The starting design is a 70-residue minibinder against a flavin reductase from Coriobacteriales.

Target sequence: MDPTVMFKHSYGLYIVSSKDEEGAAACLVNTVTQVTAEPIQVVVSVNKDNVTCGRIAASGHFAVTVLDESADMPFIGRFGFRSSADIDKFEGLSCATDEFGDVYTTDHCCGMCACAVRQTVDAGTHLVFLGEVVETRDLGDGAPMTYSYYHTTLKGKTPPKAASYVAE

Starting binder: MSEEQKELMEEFEEAEEAIDKAEKRLKKAKEEGNKEEAKRYEKLIKRLYNLMDDLYDLMYPDEPYPFYNN

In silico complex, binder last:
């Protein structure tokens, strides 16, 4: 089986966040997809080891923001490579709350949706949440970021500065 | 976990620690109005996150566009 065939799929880039009695958490995902139009429903897949997974499972709701192409590596890496158990990912960012009380950042994002969990599927390593969209917000005209843009253009435009910086 | 993955994980954790230190120094430089030092730490932080992304790709080379689910 060649798992790199999955690289041919198209993905967006999203922040998913949720707040329960223990607090807020957020992470970067590429697994958000709209699955129905009436009602509007999306799915998101979150690793069980991620703090955000537990927040969504406990609260029954989550927020999704769509990254735009203004996002840079420190922004992406903060949500993608750091844990909400270790740092406050929202520190220093412009933030808002949705009608469920979930925190989301408006920085580097072009849209948001607030979701009520309707079903949860245990996929082994991940939980898959089916969420009904109950609130949306237009956050601006920034071009939605794709994983293809991230991998080929954003990372490609960020030269191997570690190597060239060390050589300097 | 292979020995190679253990070494990559250690490098990843060292990069996280370096980011934490650099962010504290960036905050101090901004509070002191030292714009040159602030810019220097901003560049370092950007390079460290690029390094973390490269390390993640090396640890999980067969995952399609890996999830940053931490």
């Amino acid at each position: 089986m060649d798992p790199t065939v999955m690289f041919k799929h198209s993905y967006g880039l999203y922040i998913v966040s949720s707040k329960d009695e223990e607090g807020a958490a957020a992470c970067l995902v590429n697994t958000v997809t709209q699955v129905t139009a009436e009602p509007i429903q999306v799915v998101v897949s979150v690793n069980k080891d991620n703090v955000t997974c537990g927040r969504i499972a406990a609260s029954g709701h989550f927020a999704v923001t769509v990254l735009d192409e203004s996002a840079d590596m420190p922004f992406i890496g903060r949500f993608g490579f750091r844990s909400s158990a270790d740092i406050d990912k929202f520190e220093g960012l412009s933030c808002a709350t949705d009608e469920f009380g979930d925190v989301y950042t408006t920085d580097h994002c072009c849209g948001m949706c607030a979701c009520a969990v309707r079903q949860t599927v245990d996929a082994g390593t991940h939980l898959v949440f089916l969420g009904e969209v109950v609130e949306t917000r237009d956050l601006g005209d920034g071009a939605p970021m794709t994983y293809s843009y991230y991998h080929t253009t954003l990372k490609g435009k960020t030269p191997p500065k570690a190597a060239s910086y060390v050589a300097e | 976990m292979s020995e190679e993955q253990k070494e990559l994980m250690e490098e990843f954790e060292e990069a996280e620690e370096a980011i934490d230190k650099a962010e504290k120094r960036l905050k101090k430089a901004k509070e002191e109005g030292n714009k040159e030092e602030a810019k220097r730490y901003e560049k370092l932080i950007k390079r460290l996150y690029n390094l973390m992304d490269d390390l993640y790709d090396l640890m999980y080379p067969d995952e399609p566009y890996p999830f940053y689910n931490n």

The binder's second helix lies across the target helix carrying M73, P74 and F81, and forms salt bridges with target K155. From its first helix, E16 and D20 pair with target R82, while its C-terminal loop reaches target F7, Y11 and Y147. All structures and outcomes here come from computational prediction of the interface, not from measurement.

Each step mutates the binder and compares it with the parent sequence, the best design so far.

## Step 1: N69S

What happens when N69S shortens a polar residue near the binder's end?

Prediction: Computed binding is about the same, and the parent sequence stays. N69 rests against target N50 and hydrogen bonds to it through its own backbone, whereas serine only grazes target N47. A new backbone hydrogen bond from binder P64 to target N30 may compensate.

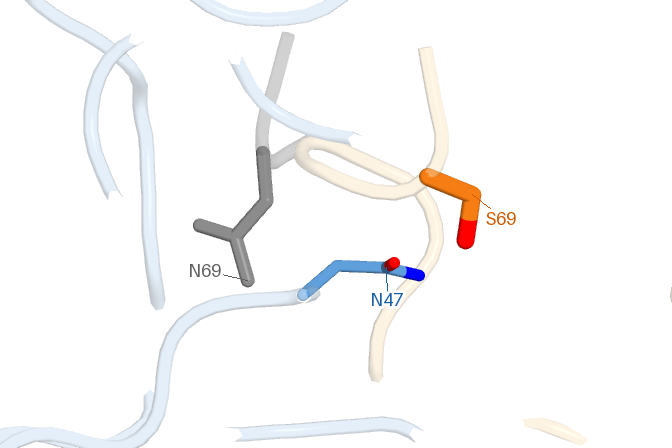
N69S near target N47, with the old binder overlaid on the new pose, the old side chain gray, the new one orange and target residues blue. In every panel, a dashed line is a polar contact in that particular model; only those that persist from model to model count as bonds in the text.

## Step 2: Y49T

How does Y49T, in the second helix, affect the design?

Prediction: The modelled interaction gets much weaker, and the mutation is dropped. Tyrosine spans target P74, G77, R78 and R82. Threonine meets only target M73, which binder N50 stops touching. A short, branched side chain probably cannot cover the surface that the ring does.

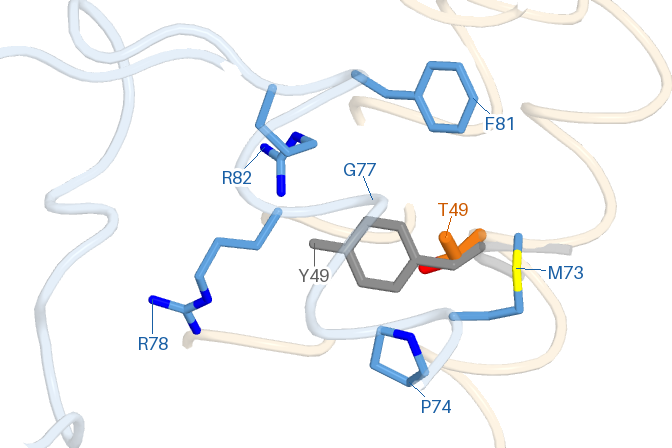
Y49T with target M73, P74, G77, R78 and R82.

## Step 3: D53N and Y56Q

What if D53N and Y56Q put amides in the second helix?

Prediction: The pair comes out level and is not kept. N53 loses the salt bridge to target K155 but retains the hydrogen bond to target Y150, and Q56 still touches target F81. New contacts elsewhere, including a hydrogen bond from binder N70 to the target G80 backbone, may offset the loss.

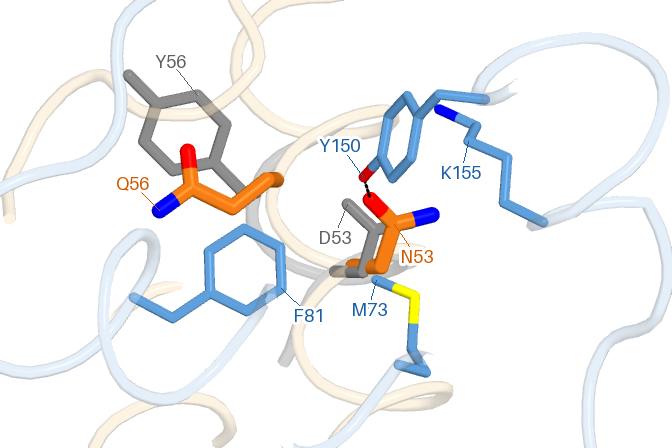
D53N and Y56Q with target M73, F81, Y150 and K155.

## Step 4: Y65V

What does Y65V, which removes a ring from the loop, do?

Prediction: Computed binding hardly moves, so tyrosine stays. Contacts with target Y11 and Y147 give way to a light brush with target N30 and T31, while binder E23 gains a salt bridge to target R78. The ring appears dispensable in this setting.

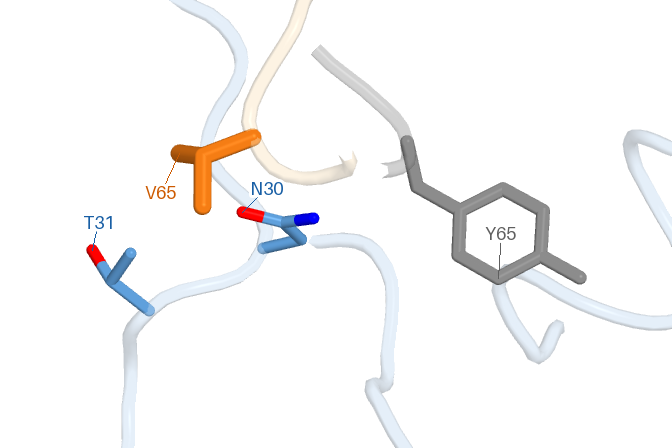
Y65V near target N30 and T31, with the old binder overlaid on the new pose.

## Step 5: Y49F and P64E

How do Y49F in the helix and P64E in the loop fare together?

Prediction: This is a poorer predicted binder, and neither mutation is kept. Phenylalanine retains tyrosine's partners and adds target M73, while glutamate largely loses proline's contact with the hydrophobic M6 and F7 of the target. This step alone cannot assign the cost to either mutation.

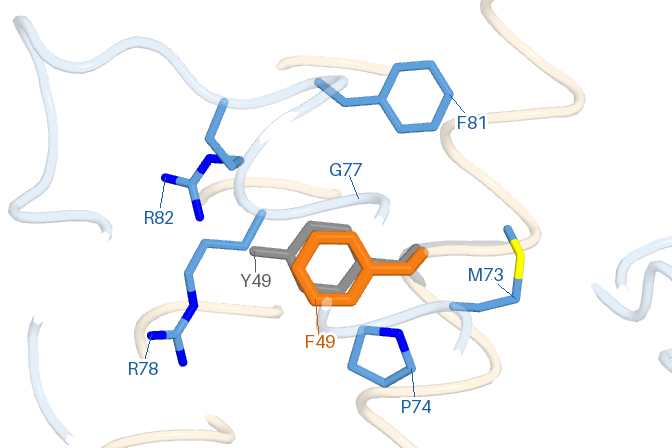
Y49F with target M73, P74, G77, R78 and R82.

## Step 6: E63D and F67L

What follows when E63D and F67L trim side chains in the loop?

Prediction: The modelled interaction is essentially unchanged, and the parent sequence stands. Either acid at 63 only skims target F7. Leucine settles against target L28, F81 and Y150, whereas phenylalanine has no consistent contact. The contacts do not explain why this hydrophobic fit brings no gain.

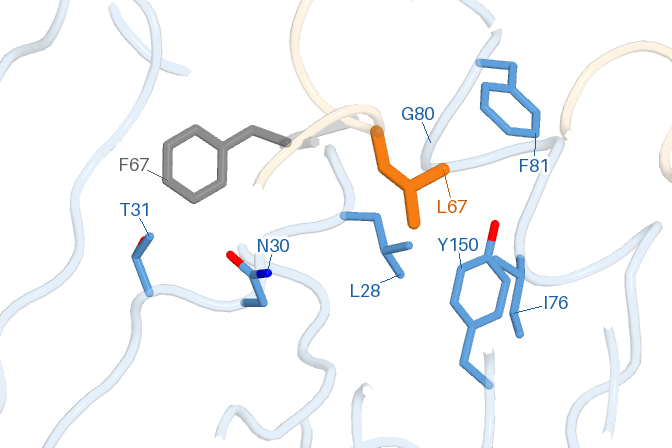
F67L with target L28, I76, F81 and Y150.

## Step 7: D62N and P64Y

How does the loop respond to D62N with P64Y?

Prediction: The design neither gains nor loses noticeably, and is set aside. Position 62 still touches target P3. Where proline meets target M6 and F7, tyrosine reaches target F7, Y11, Y147 and H151. Losing proline's rigidity might cancel the benefit of this wider aromatic contact.

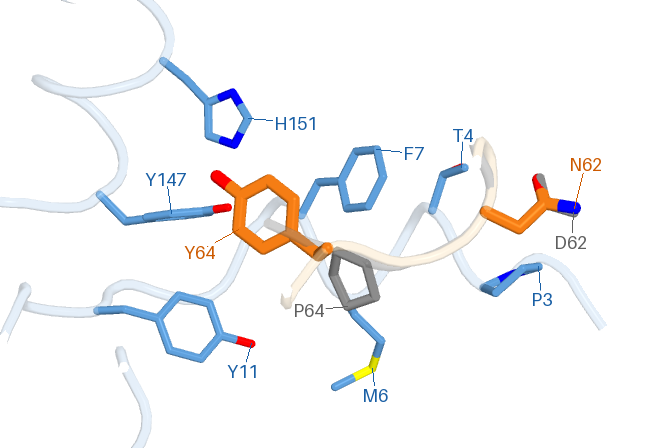
D62N and P64Y with target P3, F7, Y11, Y147 and H151.

## Step 8: R47E

What does reversing a charge in the second helix with R47E do?

Prediction: Expected binding stays much the same, and arginine remains. Glutamate gives up contact with target Y165 and a hydrogen bond to the target A162 backbone, only grazing target P159. Binder D54 gains a hydrogen bond to target T158, which may balance this.

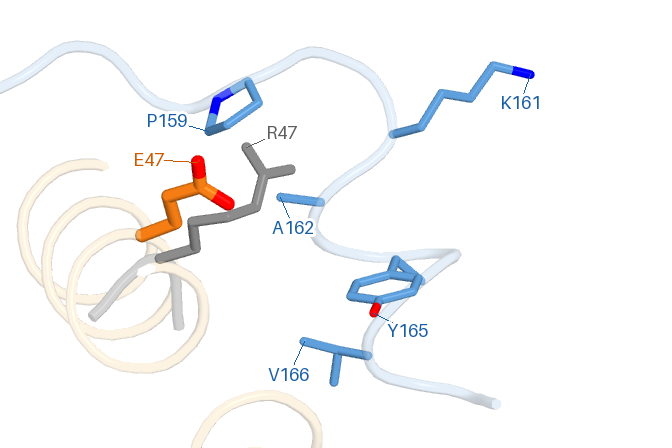
R47E with target P159, A162 and Y165.

## Step 9: Y49F

What does Y49F do by itself?

Prediction: Computed binding goes down, so tyrosine is retained. The ring still lies on target P74, G77 and R82, but trades target R78 for M73, which binder D53 no longer touches. The hydroxyl seems to matter, though no hydrogen bond is seen to explain why. This mutation could account for the loss in step 5.

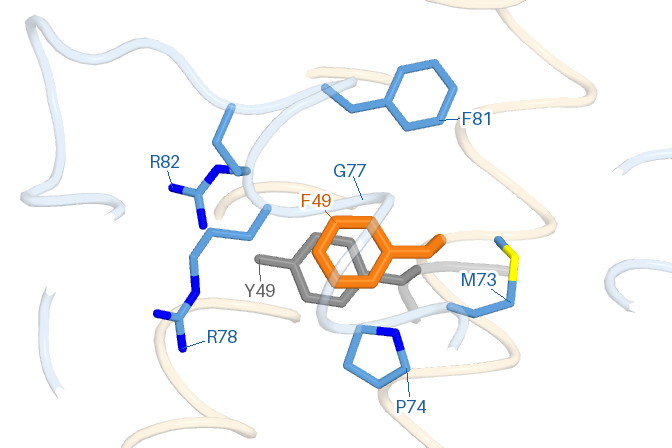
Y49F alone, with target M73, P74, G77, R78 and R82.

## Step 10: R47Y

What if R47Y swaps the arginine for an aromatic residue?

Prediction: It roughly ties with the parent sequence and is not adopted. Tyrosine loses the hydrogen bond to the target A162 backbone and only brushes target K161, A162 and Y165. Together with step 8, this suggests that arginine's contacts contribute little or are easily replaced.

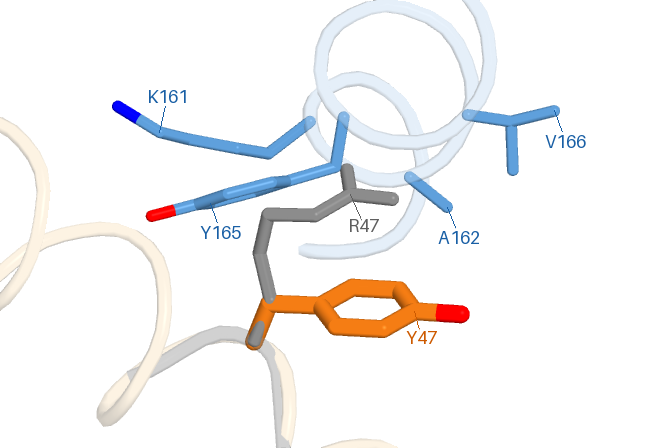
R47Y with target K161, A162 and Y165.

## Step 11: Y49L

How does an aliphatic side chain, introduced by Y49L, perform?

Prediction: It comes out far behind and is discarded. No reliable pose emerges, so leucine's contacts cannot be described. As with threonine, the likely problem is the loss of a broad ring across target P74, G77, R78 and R82.

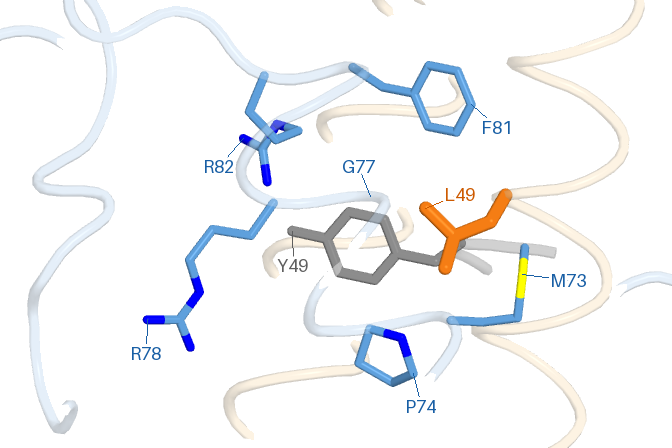
Y49L with target P74, G77, R78 and R82.

## Step 12: I45F and K46H

What happens when I45F and K46H place rings side by side in the second helix?

Prediction: The pair is expected to hurt binding and is left out. Both positions still touch target P74, and histidine adds a hydrogen bond to target D72. These contacts do not explain the decline, and neither mutation can be singled out.

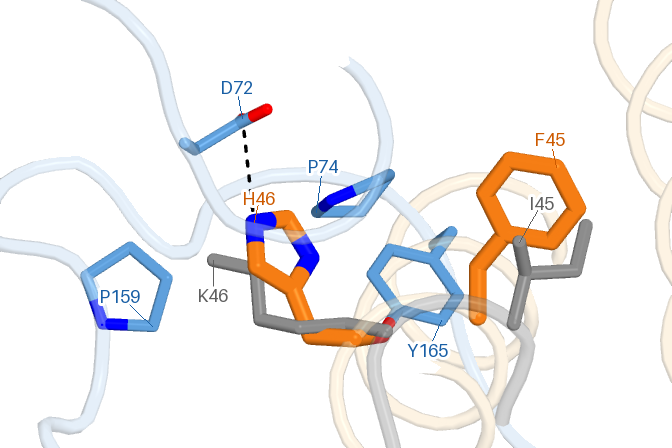
I45F and K46H with target D72 and P74.

## Step 13: D53E and D62L

What comes of lengthening a helix acid with D53E and removing a loop acid with D62L?

Prediction: Computed binding holds about steady, and the parent sequence is unchanged. The pose shifts, with E53 keeping the salt bridge to target K155 but losing the hydrogen bond to target Y150. L62 touches target P3 more lightly than aspartate does. Neither aspartate seems essential.

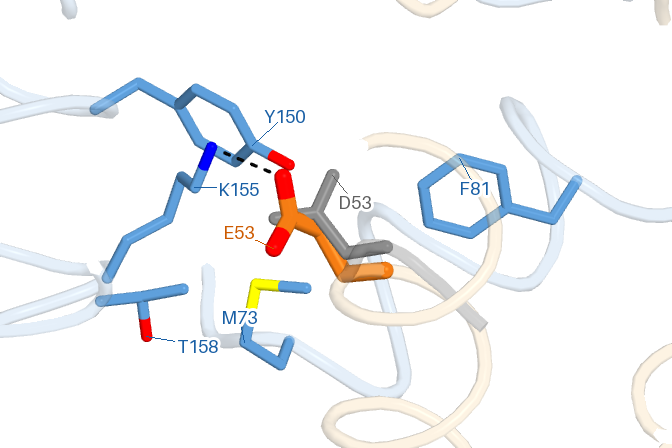
D53E with target M73, F81, Y150 and K155.

## Step 14: N50Y

How does N50Y, which enlarges a side chain in the second helix, fare?

Prediction: The modelled interaction gets stronger, and N50Y joins the parent sequence. Asparagine touches target M73 and T158. Tyrosine keeps M73, extends along target K155, K157 and P159, and hydrogen bonds to the target backbone at L154 and K157. The ring probably buries more surface while carrying its hydroxyl to backbone groups beyond asparagine's reach.

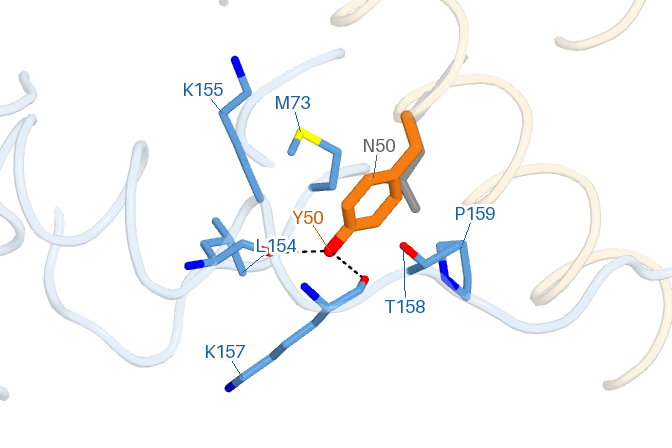
N50Y with target M73, L154, K155, K157 and P159.

## Step 15: D53A and E63P

With Y50 in place, what do D53A in the helix and E63P in the loop do?

Prediction: They give a better predicted binder, and both are carried forward. Alanine surrenders the salt bridge to target K155 and the hydrogen bond to target Y150, and sits against target M73 and F81. Proline meets target P3, T4 and F7, where glutamate makes no lasting contact. Binder F67 also gains contact with target V29 and Y147, although binder Y65 leaves target Y11.

Alanine may suit its nonpolar neighbours and proline may steady the loop, but their separate contributions are unknown.

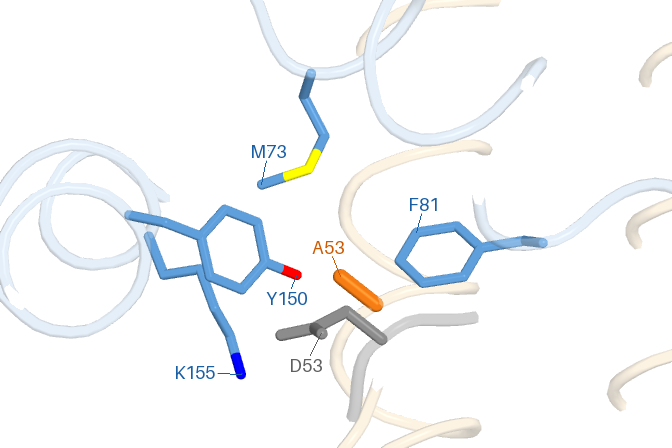
D53A with target M73, F81, Y150 and K155.

## Step 16: K46V and Y68L

What is the effect of K46V in the helix with Y68L in the loop?

Prediction: Computed binding is little changed, so neither is kept. Valine touches target P74 as lysine does. Leucine loses tyrosine's contact with target T31 but preserves the hydrogen bond to target H126, which comes from the binder's backbone and so may tolerate a different side chain.

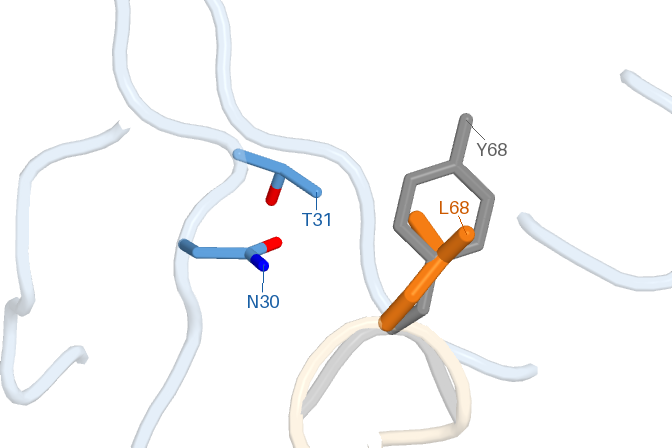
Y68L with target N30 and T31.

## What the predictions favor

The best design carries N50Y, D53A and E63P, and comes out far ahead of the start in the prediction, with a confidently modelled interface.

Final binder: MSEEQKELMEEFEEAEEAIDKAEKRLKKAKEEGNKEEAKRYEKLIKRLYYLMADLYDLMYPDPPYPFYNN

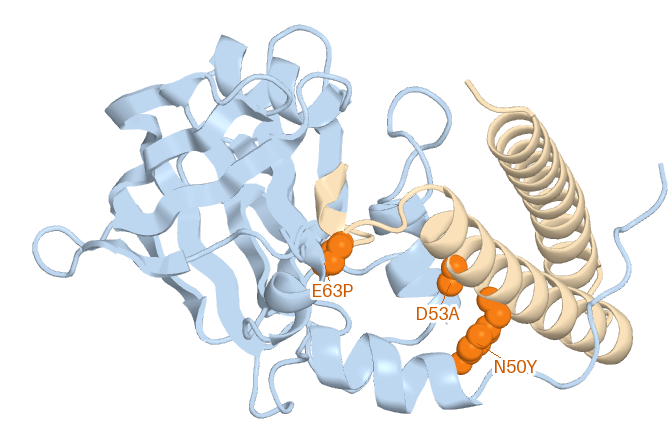
The final complex, with the target pale blue, the binder pale orange and the side chains changed by N50Y, D53A and E63P as orange spheres.

The predictions favor adjacent tyrosines on the binder's second helix. Y49 covers the target surface formed by M73, P74, G77, R78 and R82, while Y50 reaches the target backbone at L154. Around them, binder F12, M52, A53 and Y56 give target F81 nonpolar company. Acids at binder 16 and 20 pair with target R82, and one at 57 pairs with target K155, though these acids go untested.

Alanine at 53 and proline at 63 are favored as a pair. In the final loop, binder F67 occupies a hydrophobic pocket that includes target L13, L28, I76 and F81. Binder positions 47, 65 and 69 tolerate the mutations tried.

Above all, the predictions argue against replacing binder Y49: phenylalanine lowers computed binding, and threonine or leucine lowers it greatly. They also disfavor I45F with K46H, a reminder that an added hydrogen bond need not make a better predicted binder.